User: The target is a LuxR family transcriptional regulator from Actinomycetes: MRRKTSLTALARHELEHAMSAASGRSAATVQGGHDRMLRQTVIGIRAGESLKVGESPSEATLQVLTGRVILHSGGRQSPGWIGDLLIVPDAPHSLEAVENSAVLLTVAKRMPALPDLVLAAASDAGLQ

The starting antibody Fv, numbered sequentially along each chain, is: VH: EVTLKESGPALVKPTQTLTLTCTFSGFSLSDKGMNVGWIRQPPGKALEWLANIYSSNYKVYNPSLKNRLTISKDTSKNQVVLTMTNMDPVDTATYYCARLDAGYFDVWGQGTMVTVSS VL: DIQMTQSPSSLSASVGDRVTITCLASEDIFNILAWYQQKPGKAPKLLIYAASKLQSGVPSRFSGSGSGTDYTLTISSLQPEDFATYYCQQDRGWTATFGGGTKVEIK

Co-folded model of the target and the binder:
């Protein structure tokens, strides 16, 4: 059976932990691993805390699950709150929680070029 | 205990620029999550929100007044400053600063009355 | 810009009465709504936040309810110190707006 995760329950749980943590932050990865391209992490952030999200180089988005945030990068400010999707720039940035907030961070790690994938698939099938 | 106090001129002539200062006690503007807003109230009329400034220095203005308002903070003086240009008699009001907590103004200053007249 | 329509603009009531004040938002504000009490010559005081949560130190006779666009402040048994003007306020859209106010007067 495929694993199911309640983002609503996890957002509440991670935010409760963030509220008591010295850093004011808490995170749980719900999808990902060493050999996977897609990573999804729920992050709870106490009001007034800031953090850097994502990895470079990568493509990343933030979905605001609860609360209100501001994404700062290059002098630009992108406000977001519940229901919003923010695009994380592949550049220096910080995420500020205006209120107690939880977000879903989705990161797509870079893949090898298509010819490499085709060659790997052919190699795996490898009865020649 | 957090307290806020507004200061500025009681009388301003039309077209002049109003500068109001909000001074904080009990907390520092350098503390994380310390956000501040300004609200005004003409005599006998409703409250009107003017501007917010967040701990990250993100600023939001009332759209109907955006070209006349500037909000800033001076963390060394523990102050937030509101500037409003081109004052008019209709701008006569009590001006409040207030702490913004999760979208709600939970601690208010006493207010300062500003009269705009010739 | 989210508009708040507050009603009634004024009402007269006696001590002990149940008082109901309503606010209508021009779009869903997801319970991002506060209620304030203001007495003459004084700054407003936060009563209710997040539509229904009672601020610390506020008597339990005050309650907030509603969702979506329709919100209500209720005073279950009006006391002499409750004669004041009441305001709702939303901050869903980053640009806060207040209702027009409701003056509660002694009958």
């Amino acid at each position: 059976m495929r694993r199911k995760t309640s983002l609503t329950a996890l957002a509440r749980h991670e935010l409760e932990h963030a509220m008591s943590a010295a850093s004011g932050r808490s995170a749980a990865t719900v999808q990902g691993g060493h050999d996977r391209m897609l990573r999804q992490t729920v992050i709870g952030i106490r009001a007034g805390e800031s953090l850097k999200v994502g990895e470079s180089p990568s493509e990343a988005t933030l979905q605001v699950l609860t609360g209100r945030v501001i994404l700062h990068s290059g002098g630009r400010q992108s406000p977001g709150w519940i229901g919003d999707l923010l695009i994380v720039p592949d550049a220096p940035h910080s995420l500020e929680a205006v209120e107690n907030s939880a977000v879903l961070l989705t990161v797509a790690k870079r893949m090898p070029a298509l010819p490499d994938l085709v060659l790997a698939a052919a190699s795996d099938a490898g009865l020649q | 205990e957090v307290t806020l106090k507004e200061s500025g001129p009681a009388l301003v002539k039309p077209t002049q620029t109003l500068t109001l200062t909000c001074t904080f006690s009990g907390f520092s503007l350098s503390d994380k999550g310390m956000n501040v807003g300004w609200i005004r109230q003409p005599p006998g009329k409703a409250l009107e929100w003017l501007a917010n400034i967040y701990s990250s220095n993100y600023k939001v203005y009332n759209p109907s007044l955006k070209n006349r308002l500037t909000i800033s903070k001076d963390t060394s003086k523990n102050q937030v400053v509101l500037t409003m240009t081109n004052m008019d008699p209709v701008d006569t009001a009590t001006y409040y600063c207030a702490r913004l907590d999760a979208g709600y103004f939970d601690v208010w200053g006493q207010g300062t009355m500003v009269t705009v007249s010739s | 810009d989210i508009q708040m329509t507050q009603s009634p603009s004024s009402l007269s009531a006696s001590v002990g009465d149940r008082v109901t004040i309503t606010c209508l938002a021009s779009e869903d504000i997801f319970n991002i709504l506060a209620w304030y009490q203001q007495k003459p010559g004084k700054a407003p005081k936060l009563l209710i936040y997040a539509a229904s949560k009672l601020q610390s130190g506020v008597p339990s006779r005050f309650s907030g309810s509603g969702s979506g666009t329709d919100y209500t402040l209720t005073i279950s048994s009006l006391q002499p110190e409750d004669f004041a003007t009441y305001y709702c306020q939303q901050d869903r859209g980053w640009t806060a707006t207040f209702g027009g106010g409701t003056k509660v007067e002694i009958k």

Model: All structures and binding changes here are computed predictions, not laboratory measurements.

User: VL Ile32, in CDR-L1, rests against target Trp81. Does the I32E mutant improve on the starting design, our first reference?

Model: No, predicted binding declines, and the reference stays. The mutant has no reliable pose, so its contacts are unknown, but a charged carboxylate is probably a poor substitute for a hydrocarbon beside an indole ring.

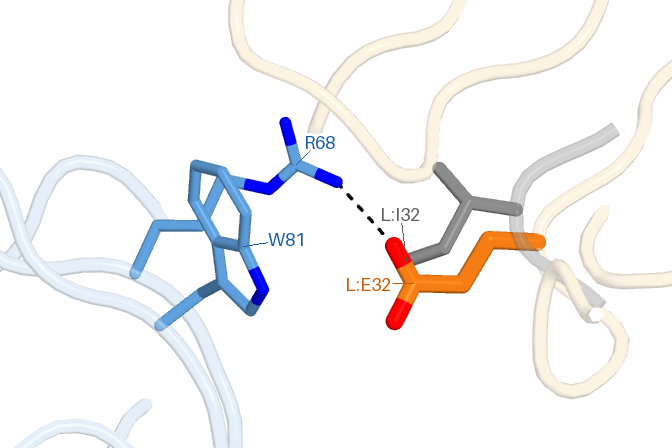
VL I32E near target Arg68 and Trp81, with the old side chain gray, the new one orange and target residues blue. Dashes in these pictures mark polar contacts in a single prediction; the text goes by what most predictions agree on, which may be fewer bonds.

User: VH Tyr58, in CDR-H2, lies against target Ile70, Gln77 and Pro79. Which direction does binding move with Y58E?

Model: Downward, in the prediction, so Tyr58 stays. The binder cannot be placed with confidence. Glutamate likely lacks the broad face needed to cover the nonpolar isoleucine and proline.

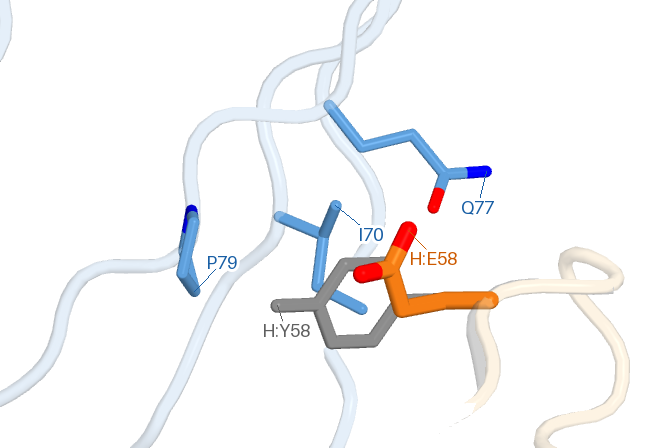
VH Y58E laid onto the earlier design's pose, with target Ile70, Gln77 and Pro79.

User: VH Ser56, also in CDR-H2, touches and hydrogen-bonds to target Glu96. Is S56Q enhancing, neutral or detrimental?

Model: Strongly enhancing for predicted affinity, and this mutant becomes the reference. Gln56 still touches Glu96 but trades that hydrogen bond for bonds to target Ser50 and, through backbone, Gln77. The longer side chain seems to reach polar partners across the target's strands that serine cannot.

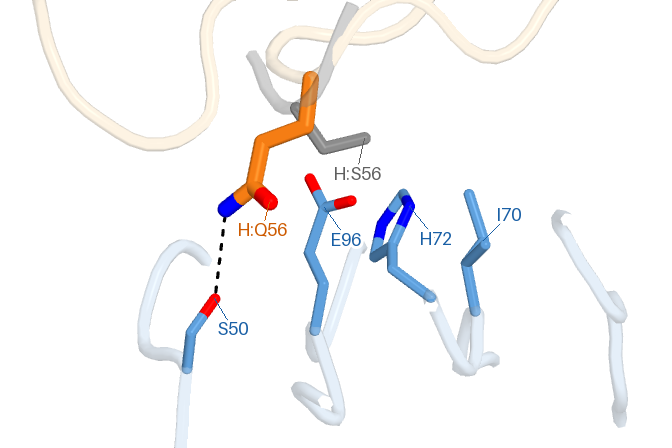
VH S56Q with target Ser50, Ile70, His72 and Glu96.

User: VH Ala102, in CDR-H3, touches Glu99 in a target loop. Would A102Y make binding worse or better?

Model: Much worse, as modelled, so alanine stays. Tyr102 keeps the Glu99 contact and also touches and hydrogen-bonds to target Asn100. These contacts do not explain the loss, though the large ring may be hard to accommodate.

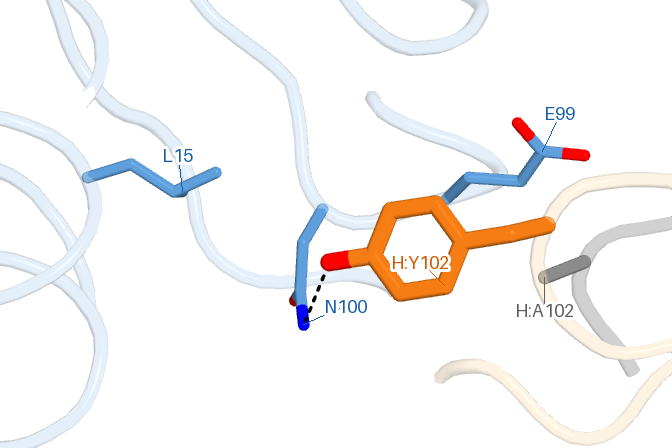
VH A102Y with target Leu15, Glu99 and Asn100.

User: In CDR-L3, VL Arg92 leans on target Trp81, while VL Trp94 covers target Arg68, Ile70, Pro79 and Val98. Would the Fv bind better or worse after R92Y/W94Y?

Model: Far worse, the prediction suggests, and neither substitution is kept. No dependable pose emerges. Losing the broad indole is a plausible cause, but this pair cannot separate the two effects.

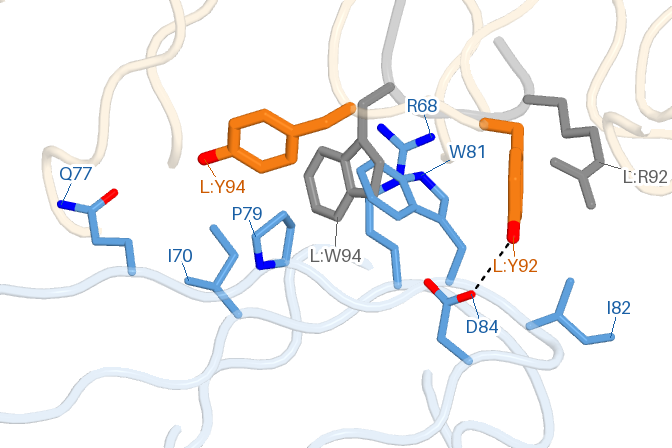
VL R92Y/W94Y with target residues including Arg68, Ile70, Pro79 and Trp81.

User: VH Gln56 bonds with target Ser50 and Gln77 and touches Glu96. How would you characterise the impact of Q56N on the bound state?

Model: The modelled bound state is greatly destabilised, so glutamine remains. The pose is too uncertain to assign contacts. Asparagine offers the same amide on a chain one methylene shorter, which suggests that reach matters.

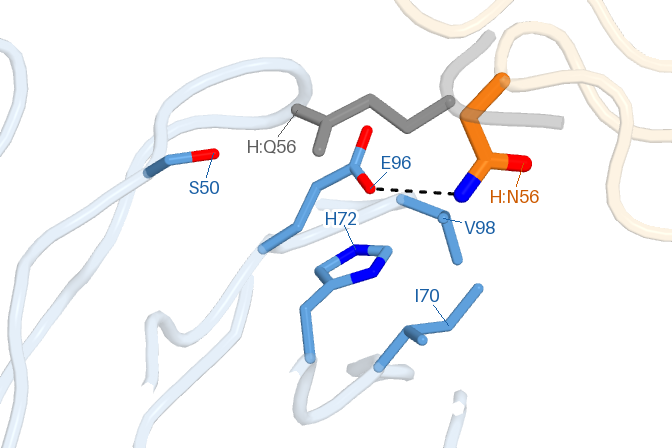
VH Q56N with target Ser50, Ile70, His72, Glu96 and Val98.

User: VL Trp94 spans target Arg68, Ile70, Pro79 and Val98. Does W94H improve binding over the reference?

Model: No, computed binding declines sharply, and tryptophan is retained. There is no trustworthy placement of this mutant. Histidine's smaller, more polar ring probably cannot cover this largely nonpolar patch.

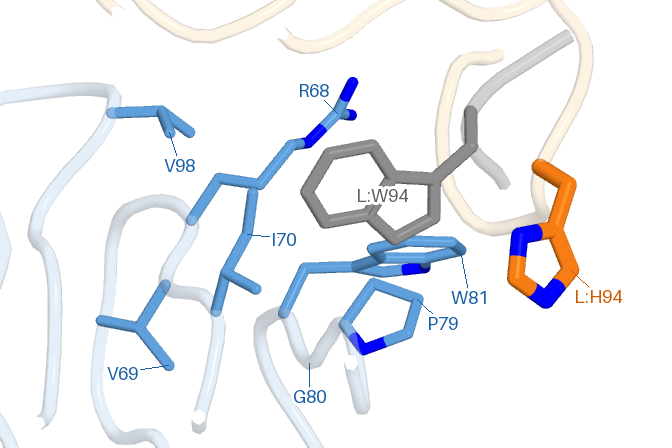
VL W94H with target residues including Arg68, Ile70, Pro79 and Val98.

User: VH Asn35, in CDR-H1, only grazes target Val98, and VL Ile32 contacts target Trp81. Which way does binding move with VH N35H/VL I32Y?

Model: Upward, by prediction, and both substitutions enter the reference. VH His35 sits against Val98 and hydrogen-bonds to its backbone, while VL Tyr32 keeps the Trp81 contact. Histidine may anchor the target loop, and tyrosine may give the indole an aromatic partner, but neither can be credited alone.

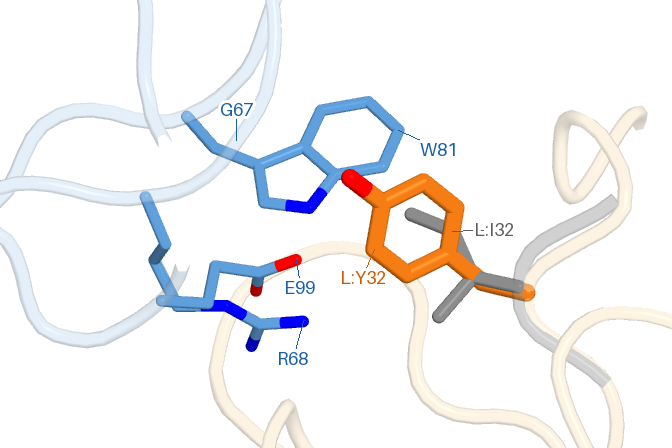
VL I32Y with target Gly67, Arg68, Trp81 and Glu99.

User: VL Tyr32 meets target Trp81, and VL Trp94 now covers target Arg68, Val69, Ile70 and Pro79. How would you classify Y32H/W94Y: enhancing, neutral or detrimental?

Model: Severely detrimental to expected affinity, so the reference holds. The complex has no reliable arrangement. Both mutants containing W94Y fare badly, which casts suspicion on it, although each carries another substitution.

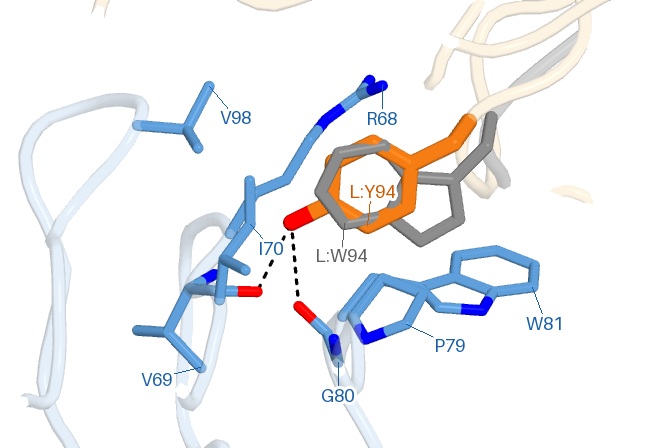
VL W94Y with target residues including Arg68, Val69, Ile70 and Pro79.

User: VH Tyr58 contacts target Ile70, Gln77 and Pro79, and VL Trp94 contacts target Arg68, Val69, Ile70 and Pro79. Hypothetically, would VH Y58F/VL W94E make binding worse or better?

Model: Far worse in the prediction, and the pair is dropped. Without a credible pose, new contacts cannot be read. A charge replacing the indole over nonpolar side chains looks costly, but this mutant alone cannot assign blame.

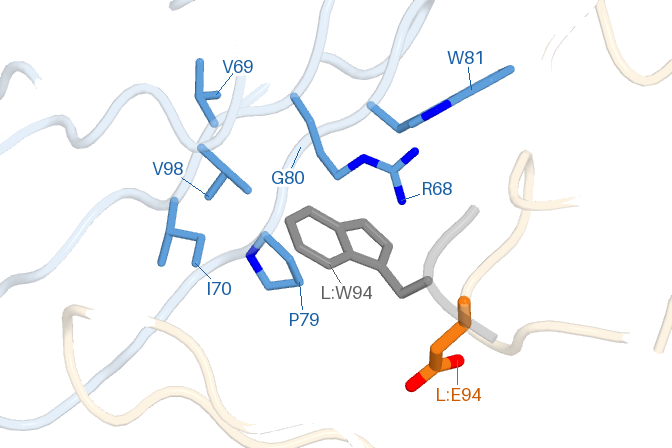
VL W94E laid onto the earlier design's pose, with target residues including Arg68, Val69, Ile70 and Pro79.

User: With VH Tyr58 against target Ile70, Gln77 and Pro79, would the Fv bind better or worse after Y58F alone?

Model: Neither; predicted binding is similar, and the reference keeps tyrosine. Phe58 touches the same residues, although VH His35 loses its bond to the target Val98 backbone. The ring apparently matters more than the hydroxyl, which points to VL W94E as the main liability in the previous pair.

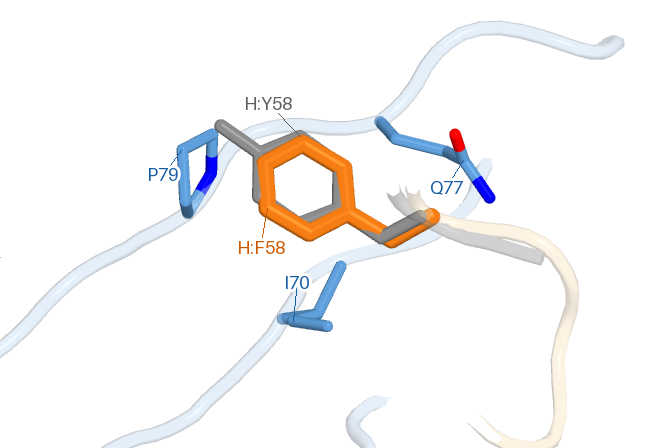
VH Y58F with target Ile70, Gln77 and Pro79.

User: VH Lys32, in CDR-H1, touches target Gly48 and forms a salt bridge with target Glu49, while VL Arg92 rests on target Trp81. What does VH K32V/VL R92K do to the bound state?

Model: It is predicted to be destabilised, so neither is carried forward. VH Val32 keeps the Gly48 contact without the salt bridge. VL Lys92 still meets Trp81, but VL Phe30 no longer does. Either the missing charge pair or the thinner cover on Trp81 could be responsible.

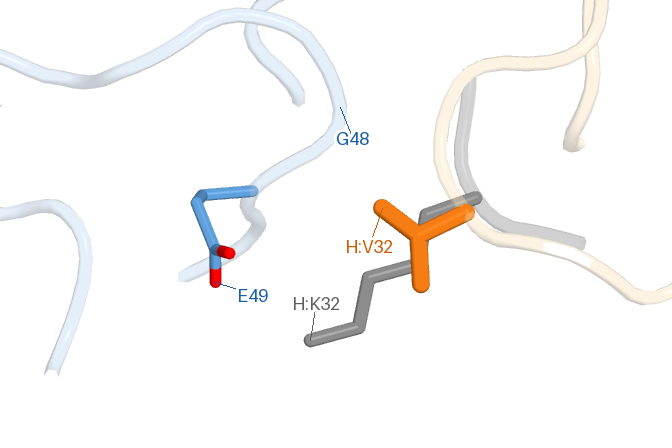
VH K32V with target Gly48 and Glu49.

User: VL Trp94 lies across target Arg68, Val69, Ile70 and Pro79. Compared with the reference, does W94F improve binding?

Model: No, modelled binding declines, and Trp94 stays. Phe94 touches target Arg68, Ile70, Pro79 and Val98, but not Val69. VH Ala102 gains a backbone hydrogen bond with target Arg68, yet VL Phe30 and Tyr32 both lose contact with target Trp81. The smaller ring may let the Fv settle differently, at the expense of CDR-L1.

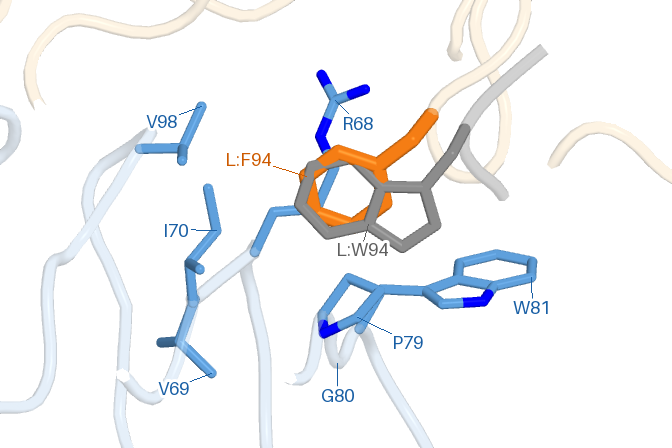
VL W94F with target residues including Arg68, Val69, Ile70, Pro79 and Trp81.

User: In the current reference, VH Gln56 hydrogen-bonds to target Ser50 and His72, has a backbone bond with Gln77, and touches His72 and Glu96. Which direction does binding move with Q56N in this background?

Model: Steeply downward, as computed, leaving the reference unchanged. Asn56 touches and bonds to Glu96 but loses the other partners. VH Ser55 also loses its bond to target Glu96, and VL Phe30 its contact with target Trp81. Again, the shorter amide seems unable to span the site.

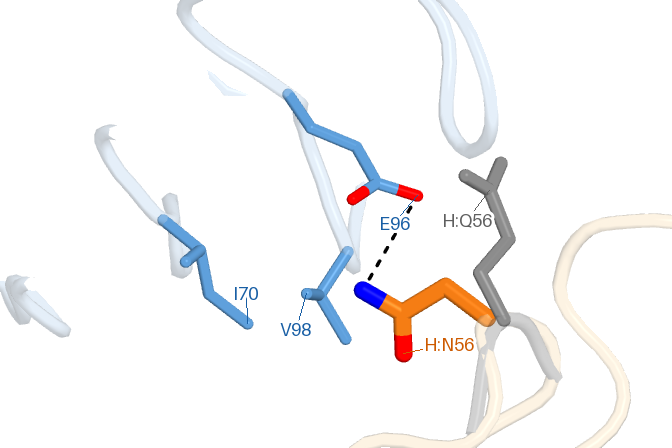
VH Q56N, with the old binder laid onto the new pose, beside target Ile70, Glu96 and Val98.

User: VL Asp91, in CDR-L3, makes a salt bridge and a backbone hydrogen bond with target Arg68. Is D91S enhancing, neutral or detrimental?

Model: Enhancing, according to the prediction, and this mutant becomes the reference. Ser91 keeps the backbone bond without the salt bridge, and VH Gln56 no longer rests against target His72. The contacts do not explain the gain. Possibly a small neutral side chain costs less to remove from water than aspartate does.

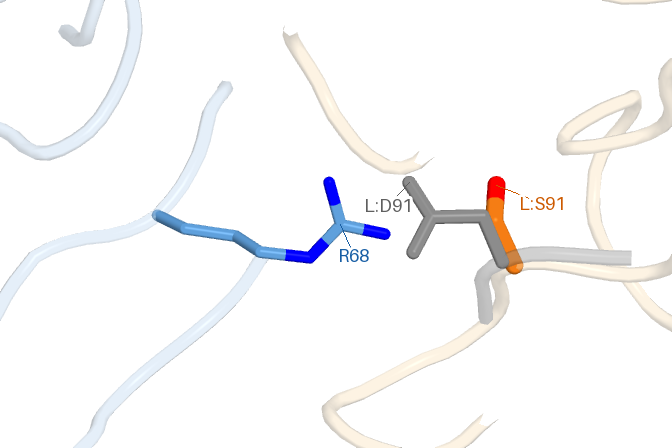
VL D91S with target Arg68.

User: Which design is best overall?

Model: The one carrying VH N35H/S56Q and VL I32Y/D91S, with a confidently modelled interface and far better predicted binding than the start: VH: EVTLKESGPALVKPTQTLTLTCTFSGFSLSDKGMHVGWIRQPPGKALEWLANIYSQNYKVYNPSLKNRLTISKDTSKNQVVLTMTNMDPVDTATYYCARLDAGYFDVWGQGTMVTVSS VL: DIQMTQSPSSLSASVGDRVTITCLASEDIFNYLAWYQQKPGKAPKLLIYAASKLQSGVPSRFSGSGSGTDYTLTISSLQPEDFATYYCQQSRGWTATFGGGTKVEIK

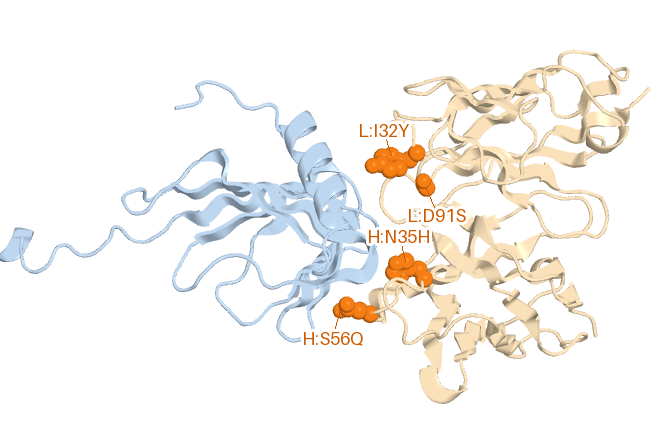
The whole final complex, with the target pale blue, the binder pale orange and side chains that differ from the start as orange spheres.

User: What does this target want from a binder?

Model: The predictions favor aromatic cover over the target strands around Ile70 and Pro79. That means tryptophan at VL 94, where even phenylalanine falls short, and tyrosine or phenylalanine at VH 58. At VH 56 they favor glutamine, apparently for its reach to target Ser50. At VL 91, serine is preferred to aspartate, with the backbone bond to target Arg68 preserved.

VH His35 against target Val98 and VL Tyr32 against target Trp81 are favored as a pair. Keeping VH Lys32 by target Glu49 and VL Arg92 on Trp81 is likewise supported only jointly.

The predictions argue against smaller side chains at VL 94, a shorter amide at VH 56, glutamate at VL 32 or VH 58, and a bulky tyrosine in place of VH Ala102, even though it adds contacts.